# Reading an antibody interface, side chain by side chain

Our target is a probable hydrogen peroxide-inducible genes activator from Actinomycetes: MNDYGADLDLRLVRYFTVLAEQLNFSRAATELRVAQPSLSRQIQRLEKRLGVRLLDRTPQGALLTEAGKAFLPQAQALLQAARQATLTARAYVRPGRSSSVT

Our starting antibody Fv is: VH: EVQLQQSGPELVKPGASVKVSCKASGYFFDFFSIYWVKQNHGESLEWIAYIVVWDDRVFYNQKFQGKATVTLDKSSSTAFMHLNSLTSEDSAVYYCARGAQGFYFWGQGTLVTVSA VL: QAVVTQESALTTSPGETVTLTCRSSTGAITSDHSVNWVQEKPDHLFSGLIGVAGQRMPGVPARFSGSLTGDKAVLTITGAQTEDEAIYFCALSLKDTLVFGGGTKLTVL

This is the structural model for those sequences.
Amino acid sequence: MNDYGADLDLRLVRYFTVLAEQLNFSRAATELRVAQPSLSRQIQRLEKRLGVRLLDRTPQGALLTEAGKAFLPQAQALLQAARQATLTARAYVRPGRSSSVT
Amino acid sequence: EVQLQQSGPELVKPGASVKVSCKASGYFFDFFSIYWVKQNHGESLEWIAYIVVWDDRVFYNQKFQGKATVTLDKSSSTAFMHLNSLTSEDSAVYYCARGAQGFYFWGQGTLVTVSA
Amino acid sequence: QAVVTQESALTTSPGETVTLTCRSSTGAITSDHSVNWVQEKPDHLFSGLIGVAGQRMPGVPARFSGSLTGDKAVLTITGAQTEDEAIYFCALSLKDTLVFGGGTKLTVL
Repeated sequence: MNDYGADLDLRLVRYFTVLAEQLNFSRAATELRVAQPSLSRQIQRLEKRLGVRLLDRTPQGALLTEAGKAFLPQAQALLQAARQATLTARAYVRPGRSSSVT
Repeated sequence: EVQLQQSGPELVKPGASVKVSCKASGYFFDFFSIYWVKQNHGESLEWIAYIVVWDDRVFYNQKFQGKATVTLDKSSSTAFMHLNSLTSEDSAVYYCARGAQGFYFWGQGTLVTVSA
Repeated sequence: QAVVTQESALTTSPGETVTLTCRSSTGAITSDHSVNWVQEKPDHLFSGLIGVAGQRMPGVPARFSGSLTGDKAVLTITGAQTEDEAIYFCALSLKDTLVFGGGTKLTVL
């Protein structure tokens, strides 16, 4: 039994956040530039790792489960922290480079 | 409480350009797309573009390619839409909206009037 | 590109059930589409009502419901109220495109 939540794959977490925004596998796959069957399998991998379902598929579309609703802000915080860590490390790039970075 | 605050009305001459801003608050800006919508004189709505804030990728309605350019300033949680080469047909109210979980939260609109 | 069609105007009375429809020129609206319903009240007050799978936005009264019926999307107002007088737009997304319907002006007399 693997119970180490700290080894979550951030790519899978990102896939979940995009799907949670779109609530539509086809649109989310387009935004992520992946095939829809691949997106579906990657979400299932995340759900297996967490031991819970994050989404339900209905005849009307995709919906977040209660676990999905609870996980979403945590997923967003993880991705935001990863981006901030990157920015922090990159602050040691030499001053005066000609590139504009936003 | 998601809020989208747009810049104020613009009165401009034909041939000029305008830049509309949309400042977001109440949510994690990076994780949701921003949509731009034109309302023609109190009637129809047209989608202009949306921007995936996470990676700055923009999807344009073909009708508005060359007319509209969408950009971001992530440090201020603000999206921008630039409209160039304005004509009287561009006179409209322009909205930003956030797409999330099938919900659209809307800004208050920005009136653009193109008058000789 | 798809053309999304709605009734241009409907009139109802308080307490009656009214149904607004949304159709695509390209074929049936299915669960592969994201369908949203948006309300415009006077002075350009836009708010989201119904999202994908008929999900109501927080604060939207339970009398509003959205569904896919046959090959179209439907917004139903069960027991219309005078404050429901507004323009209702459906917005249809597939992949990376978004198309609005022409809007239905609902009058409640």

The site is largely helical. One stretch presents E21, R27 and E31, with loop residues L23 and N24 among them. Another presents Q76, L79, Q80 and R83, with R14 nearby, while Q60 and L63 form a further patch.

H: and L: mark the antibody's heavy and light chains, and target residues have no prefix. Numbering runs sequentially along each chain rather than following an antibody scheme. Every structure and outcome here is computed, and none is measured. Each round is compared with the parent, the best design so far.

## Around N24, R27 and E21

We begin with L:S34E in CDR-L1, and it ranks far worse. The serine hydrogen-bonds to N24, whereas the variant has no reliable placement on the target. A longer, charged side chain probably fits poorly where a small hydroxyl serves. We keep the parent.

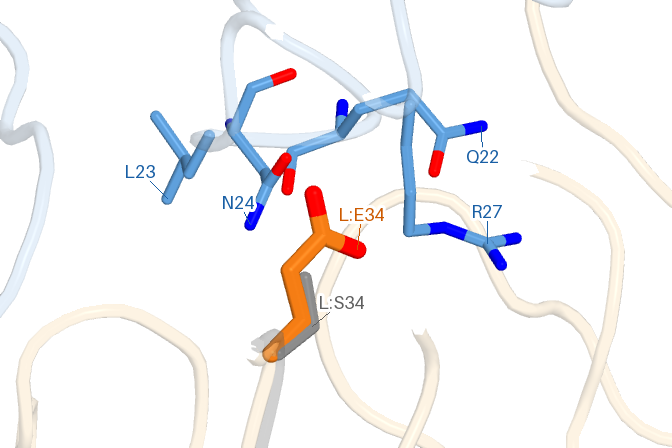
L:S34E near Q22, L23, N24 and R27, overlaid on the parent's pose, with the old side chain gray, the new one orange and target residues blue. Here and below, any dashes link polar atoms that lie close in one sampled model; the discussion ignores those that don't recur across predictions.

Round 2 pairs H:Y50F in CDR-H2 with L:S93I in CDR-L3. Predicted binding is reduced. In the parent, the tyrosine only grazes R27 and the serine rests against it. Both mutations remove a hydroxyl near that arginine, but with the new pose uncertain we cannot blame either alone. Neither is kept.

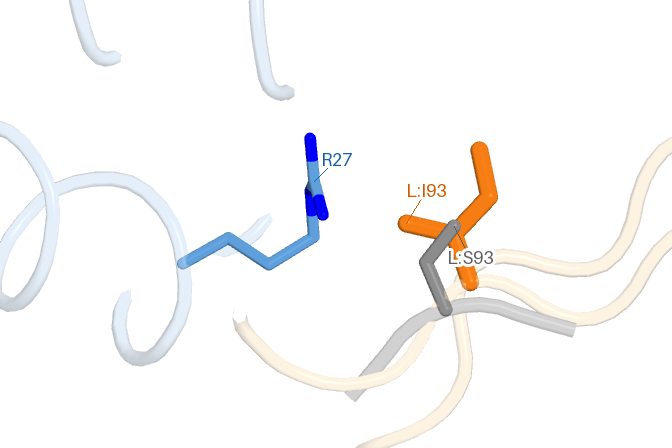
L:S93I beside R27.

Next comes H:A100P in CDR-H3, which leaves predicted binding essentially unchanged. Alanine and proline both just brush E21. Elsewhere, the H:S33 side chain loses its hydrogen bond to E21, and L:K95 loses its backbone bond to R27. The contacts don't explain why this costs so little. The parent stays.

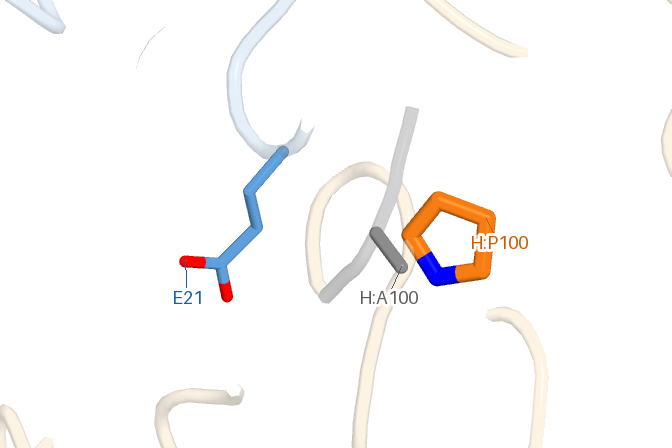
H:A100P beside E21.

## The Q76–R83 helix and its neighbors

In round 4, H:D30G with H:W54H ranks far worse. The CDR-H1 aspartate forms a salt bridge with R83. The CDR-H2 tryptophan lies against R14, L79 and R83, and its backbone hydrogen-bonds to R83. Losing a charge and shrinking a broad ring could each explain why no convincing pose emerges. We drop both.

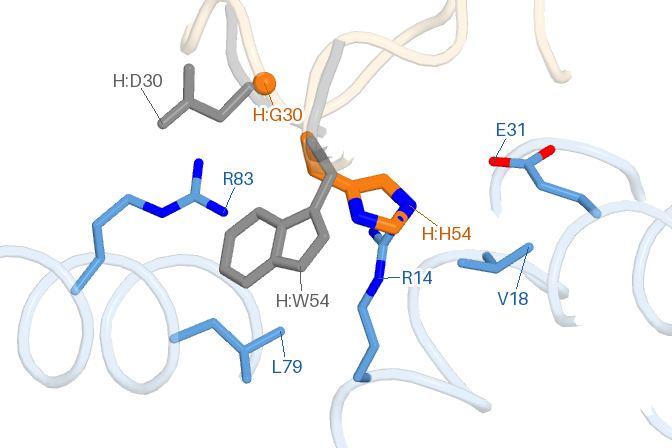
H:D30G and H:W54H, overlaid on the parent's pose, near R14, E31, L79 and R83.

Round 5 combines H:F31Y with L:S93N, and predicted binding is sharply reduced. The CDR-H1 phenylalanine nestles against Q76, L79 and Q80, where an added hydroxyl might be hard to accommodate. Asparagine also adds bulk beside R27. The variant's placement is too uncertain to check either idea, and the parent remains.

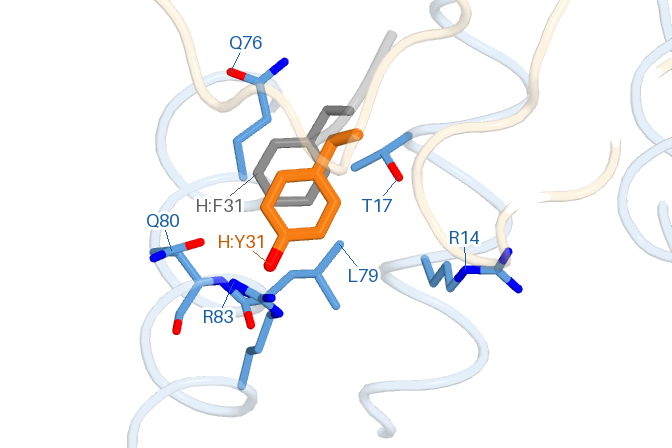
H:F31Y among R14, Q76, L79, Q80 and R83.

## From E21 out to both flanks

Now take H:S33A in CDR-H1 with H:G102S in CDR-H3. The pair ranks worse. H:S33 bonds to E21 through both backbone and side chain, and alanine cannot supply the hydroxyl. H:G102 sits at the fringe of E21 and L23, where serine may crowd the loop. No dependable pose results, and we discard the pair.

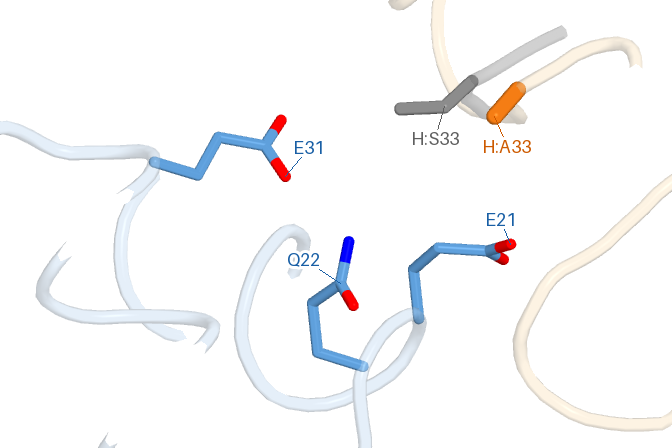
H:S33A near E21, Q22 and E31.

Round 7 tries H:F31Y again, this time with L:S93R. Predicted binding is reduced, though less than in round 5. Again the pose is unresolved. The tyrosine by L79 is common to both setbacks, but putting a positive charge beside R27 could also hurt. We stay with the parent.

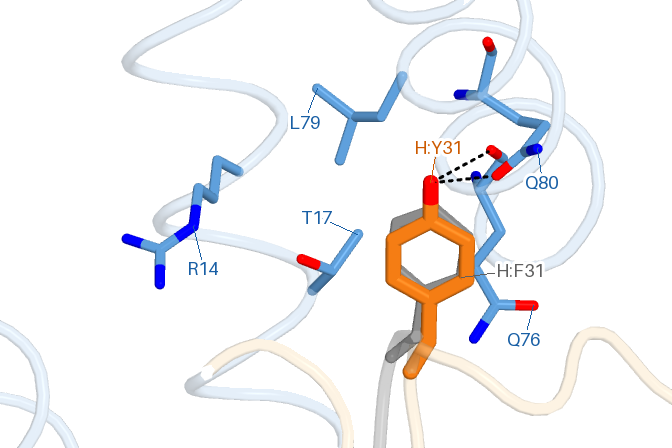
H:F31Y near R14, Q76, L79 and Q80.

Round 8 brings H:F28N in CDR-H1 together with L:S93G, and the design ranks far better. The phenylalanine leaned on Q76; the asparagine instead hydrogen-bonds to Q80, a natural match between amides. Glycine leaves position 93 only lightly touching R27.

The effects spread. H:D55 gains a salt bridge with R14, H:F59 settles against E31, and the L:S31 backbone bonds to N24. Meanwhile the H:D30–R83 salt bridge goes, as does the packing of H:F31 on L79 and H:R57 on E31. The antibody seems to reseat itself, though we cannot divide the credit between the mutations. Both go into the new parent.

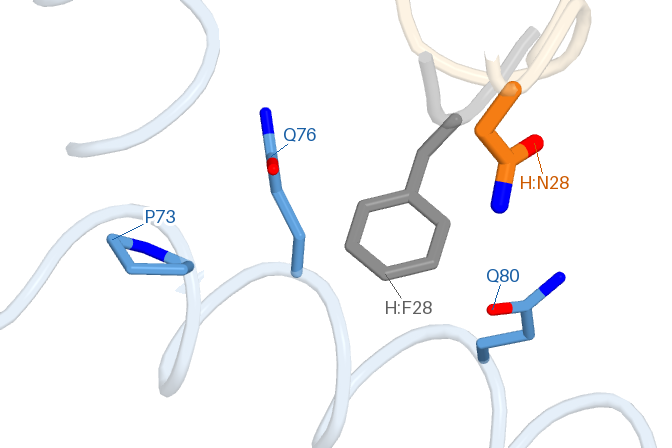
H:F28N near P73, Q76 and Q80.

In round 9 we have H:F31W with H:W54S, and predicted binding is greatly reduced. One mutation enlarges the ring against Q76 and Q80. The other removes the ring covering R14, L79, Q80 and R83. Crowding, lost packing or both may be why the variant finds no clear position. Neither goes forward.

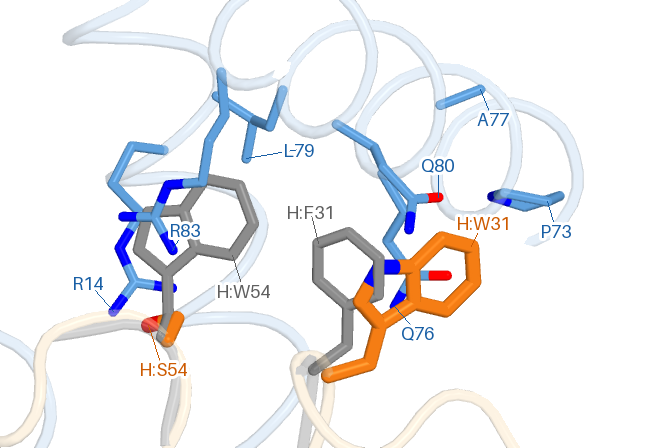
H:F31W and H:W54S, overlaid on the parent's pose, near R14, Q76, L79, Q80 and R83.

## The E31–R33 edge

Round 10, H:S33T with H:R57Q, ranks about level with the parent. The CDR-H2 glutamine keeps the arginine's hydrogen bond to the E31 backbone, and replaces a like-charge encounter with R33 by a hydrogen bond. H:F31 also regains L79. But threonine gives up the serine's bonds to E21 and merely skims E31. Gains and losses may cancel, and the parent stands.

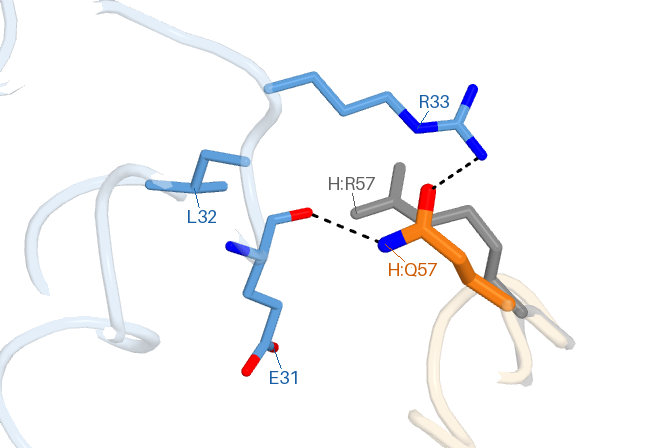
H:R57Q beside E31, L32 and R33.

## The packing surfaces at L79, Q76 and L23

H:W54F and L:V52D come together in round 11, and the result ranks far worse. Phenylalanine offers less surface than tryptophan to the patch around L79. In CDR-L2, aspartate puts a charge where valine meets the hydrophobic L23. Either could be costly, and we get no trustworthy pose to inspect. Both are set aside.

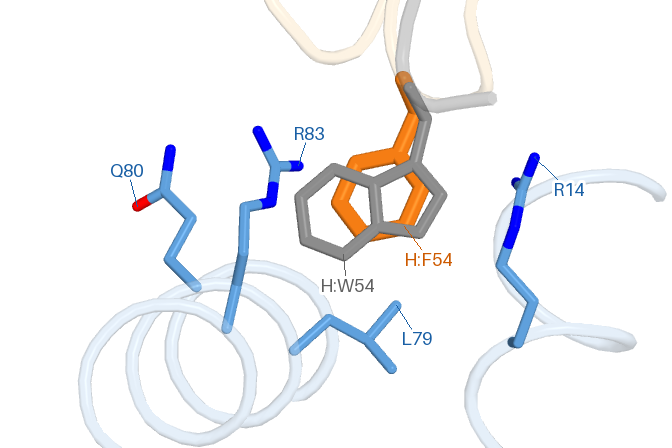
H:W54F near R14, L79, Q80 and R83.

With round 12, H:N28Y plus L:T97G, predicted binding is strongly reduced. Tyrosine trades the hydrogen bond to Q80 for packing on Q76, much like the original phenylalanine. In CDR-L3, glycine loses the threonine's backbone bond to R27.

Notice how much of round 8 reverses. The H:D30–R83 salt bridge returns, along with H:F31 on L79 and H:R57 on E31. The H:D55–R14 bridge and H:F59 packing vanish, as does a backbone bond from L:H33 to N24. This suggests that a ring at position 28 favors the earlier seating, although L:T97G may share in the loss. We retain the parent.

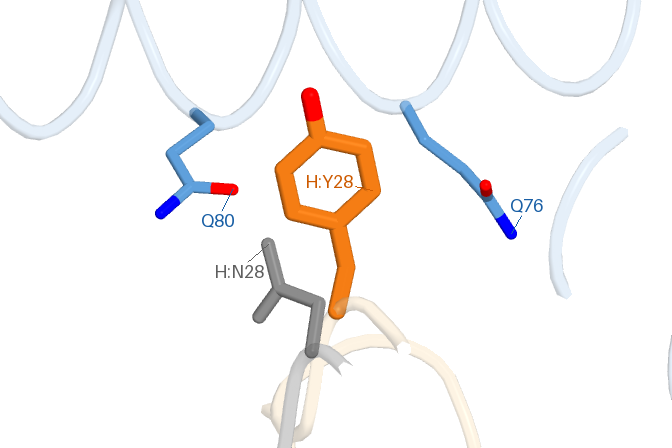
H:N28Y beside Q76 and Q80.

## The light chain at R27 and L23

Round 13 is L:L98W in CDR-L3, and predicted binding is improved. Leucine makes no consistent contact with the target, but tryptophan reaches R27 and packs against it. A broad aromatic ring suits arginine's flat, charged end, which plausibly explains the gain. L:D32 also picks up S26, and L:A53 picks up L23 while leaving G61. The H:Y35 bond to R27 and the L:S31 contact with Q60 are lost. This becomes the parent.

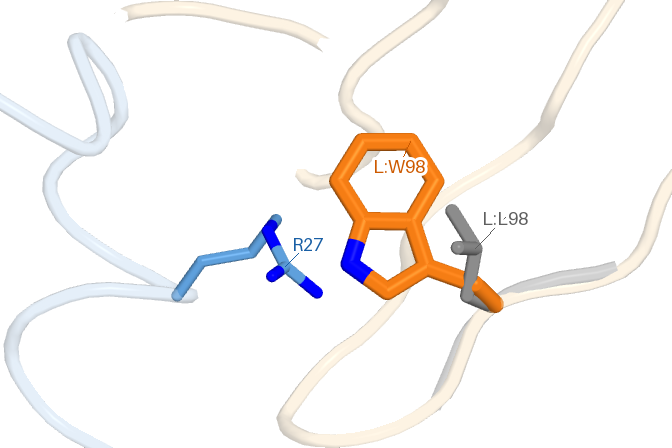
L:L98W beside R27.

In round 14, H:S33V with L:V52I ranks far worse. Valine has no hydroxyl to offer E21, and isoleucine adds a carbon against L23. Since round 10 tolerates losing the E21 bonds, their absence alone may not explain this. A nonpolar group near the acid, or crowding at L23, might, but the pose is too doubtful to say. We carry neither forward.

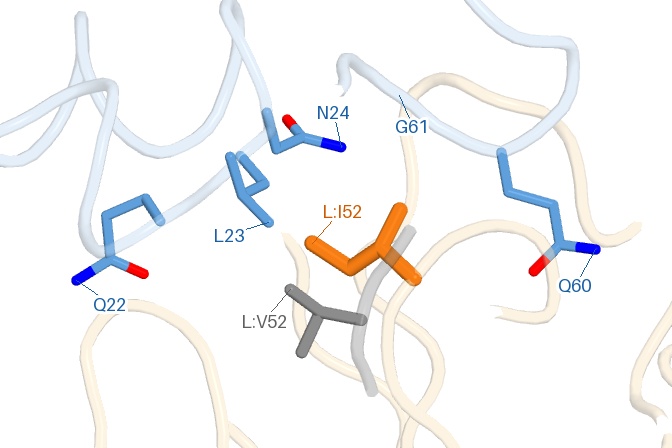
L:V52I, overlaid on the parent's pose, near L23, N24 and Q60.

For L:L94Y in round 15, predicted binding is about unchanged. Leucine and tyrosine alike make only glancing contact with R27, so this CDR-L3 ring apparently adds little packing. H:Y50 gains a hydrogen bond to E31 without clear benefit, and the parent holds.

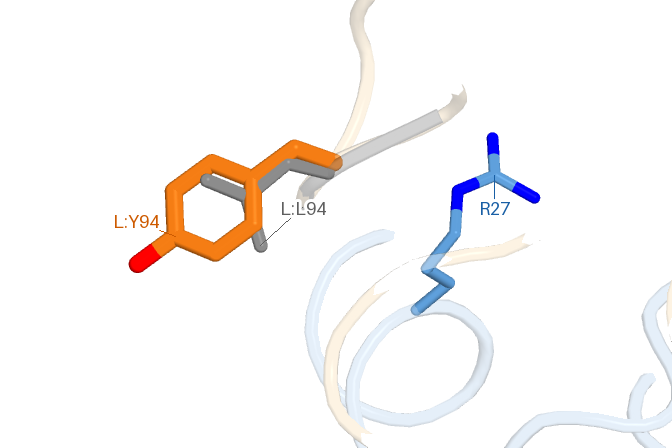
L:L94Y near R27.

## What this target wants

The best design comes from round 13 and carries H:F28N, L:S93G and L:L98W. It ranks far better than the start, with a moderately confident predicted interface.

Its sequence is: VH: EVQLQQSGPELVKPGASVKVSCKASGYNFDFFSIYWVKQNHGESLEWIAYIVVWDDRVFYNQKFQGKATVTLDKSSSTAFMHLNSLTSEDSAVYYCARGAQGFYFWGQGTLVTVSA VL: QAVVTQESALTTSPGETVTLTCRSSTGAITSDHSVNWVQEKPDHLFSGLIGVAGQRMPGVPARFSGSLTGDKAVLTITGAQTEDEAIYFCALGLKDTWVFGGGTKLTVL

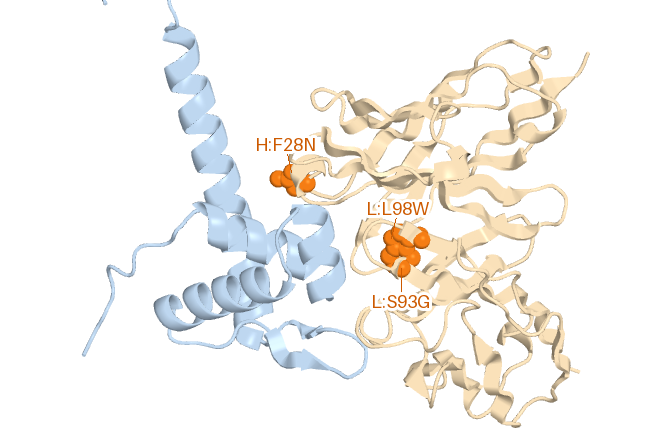
The final complex, with the target pale blue, the binder pale orange and side chains that differ from the start as orange spheres.

The predictions favor aromatic side chains in particular places: L:W98 against R27, H:W54 across R14, L79 and R83, and H:F31 against Q76 and Q80. Only L:W98 is supported by a mutation made alone.

They also favor asparagine over a ring at heavy position 28, together with glycine at light position 93. The benefit may lie in overall seating, since in the final model it is H:D30 that bonds to Q80. Around these, H:D55 supplies an acid for R14, H:S33 a small hydroxyl for E21, and L:V52 a compact hydrophobe for L23. Backbone bonds from H:Q101, CDR-L1 and L:K95 hold E21, N24 and R27, respectively.

The clearest thing to avoid is glutamate at light position 34. On the weaker evidence of paired mutations, the predictions also disfavor shrinking H:W54, enlarging H:F31, making H:S33 nonpolar, adding bulk at light position 93, and adding charge or size at L:V52.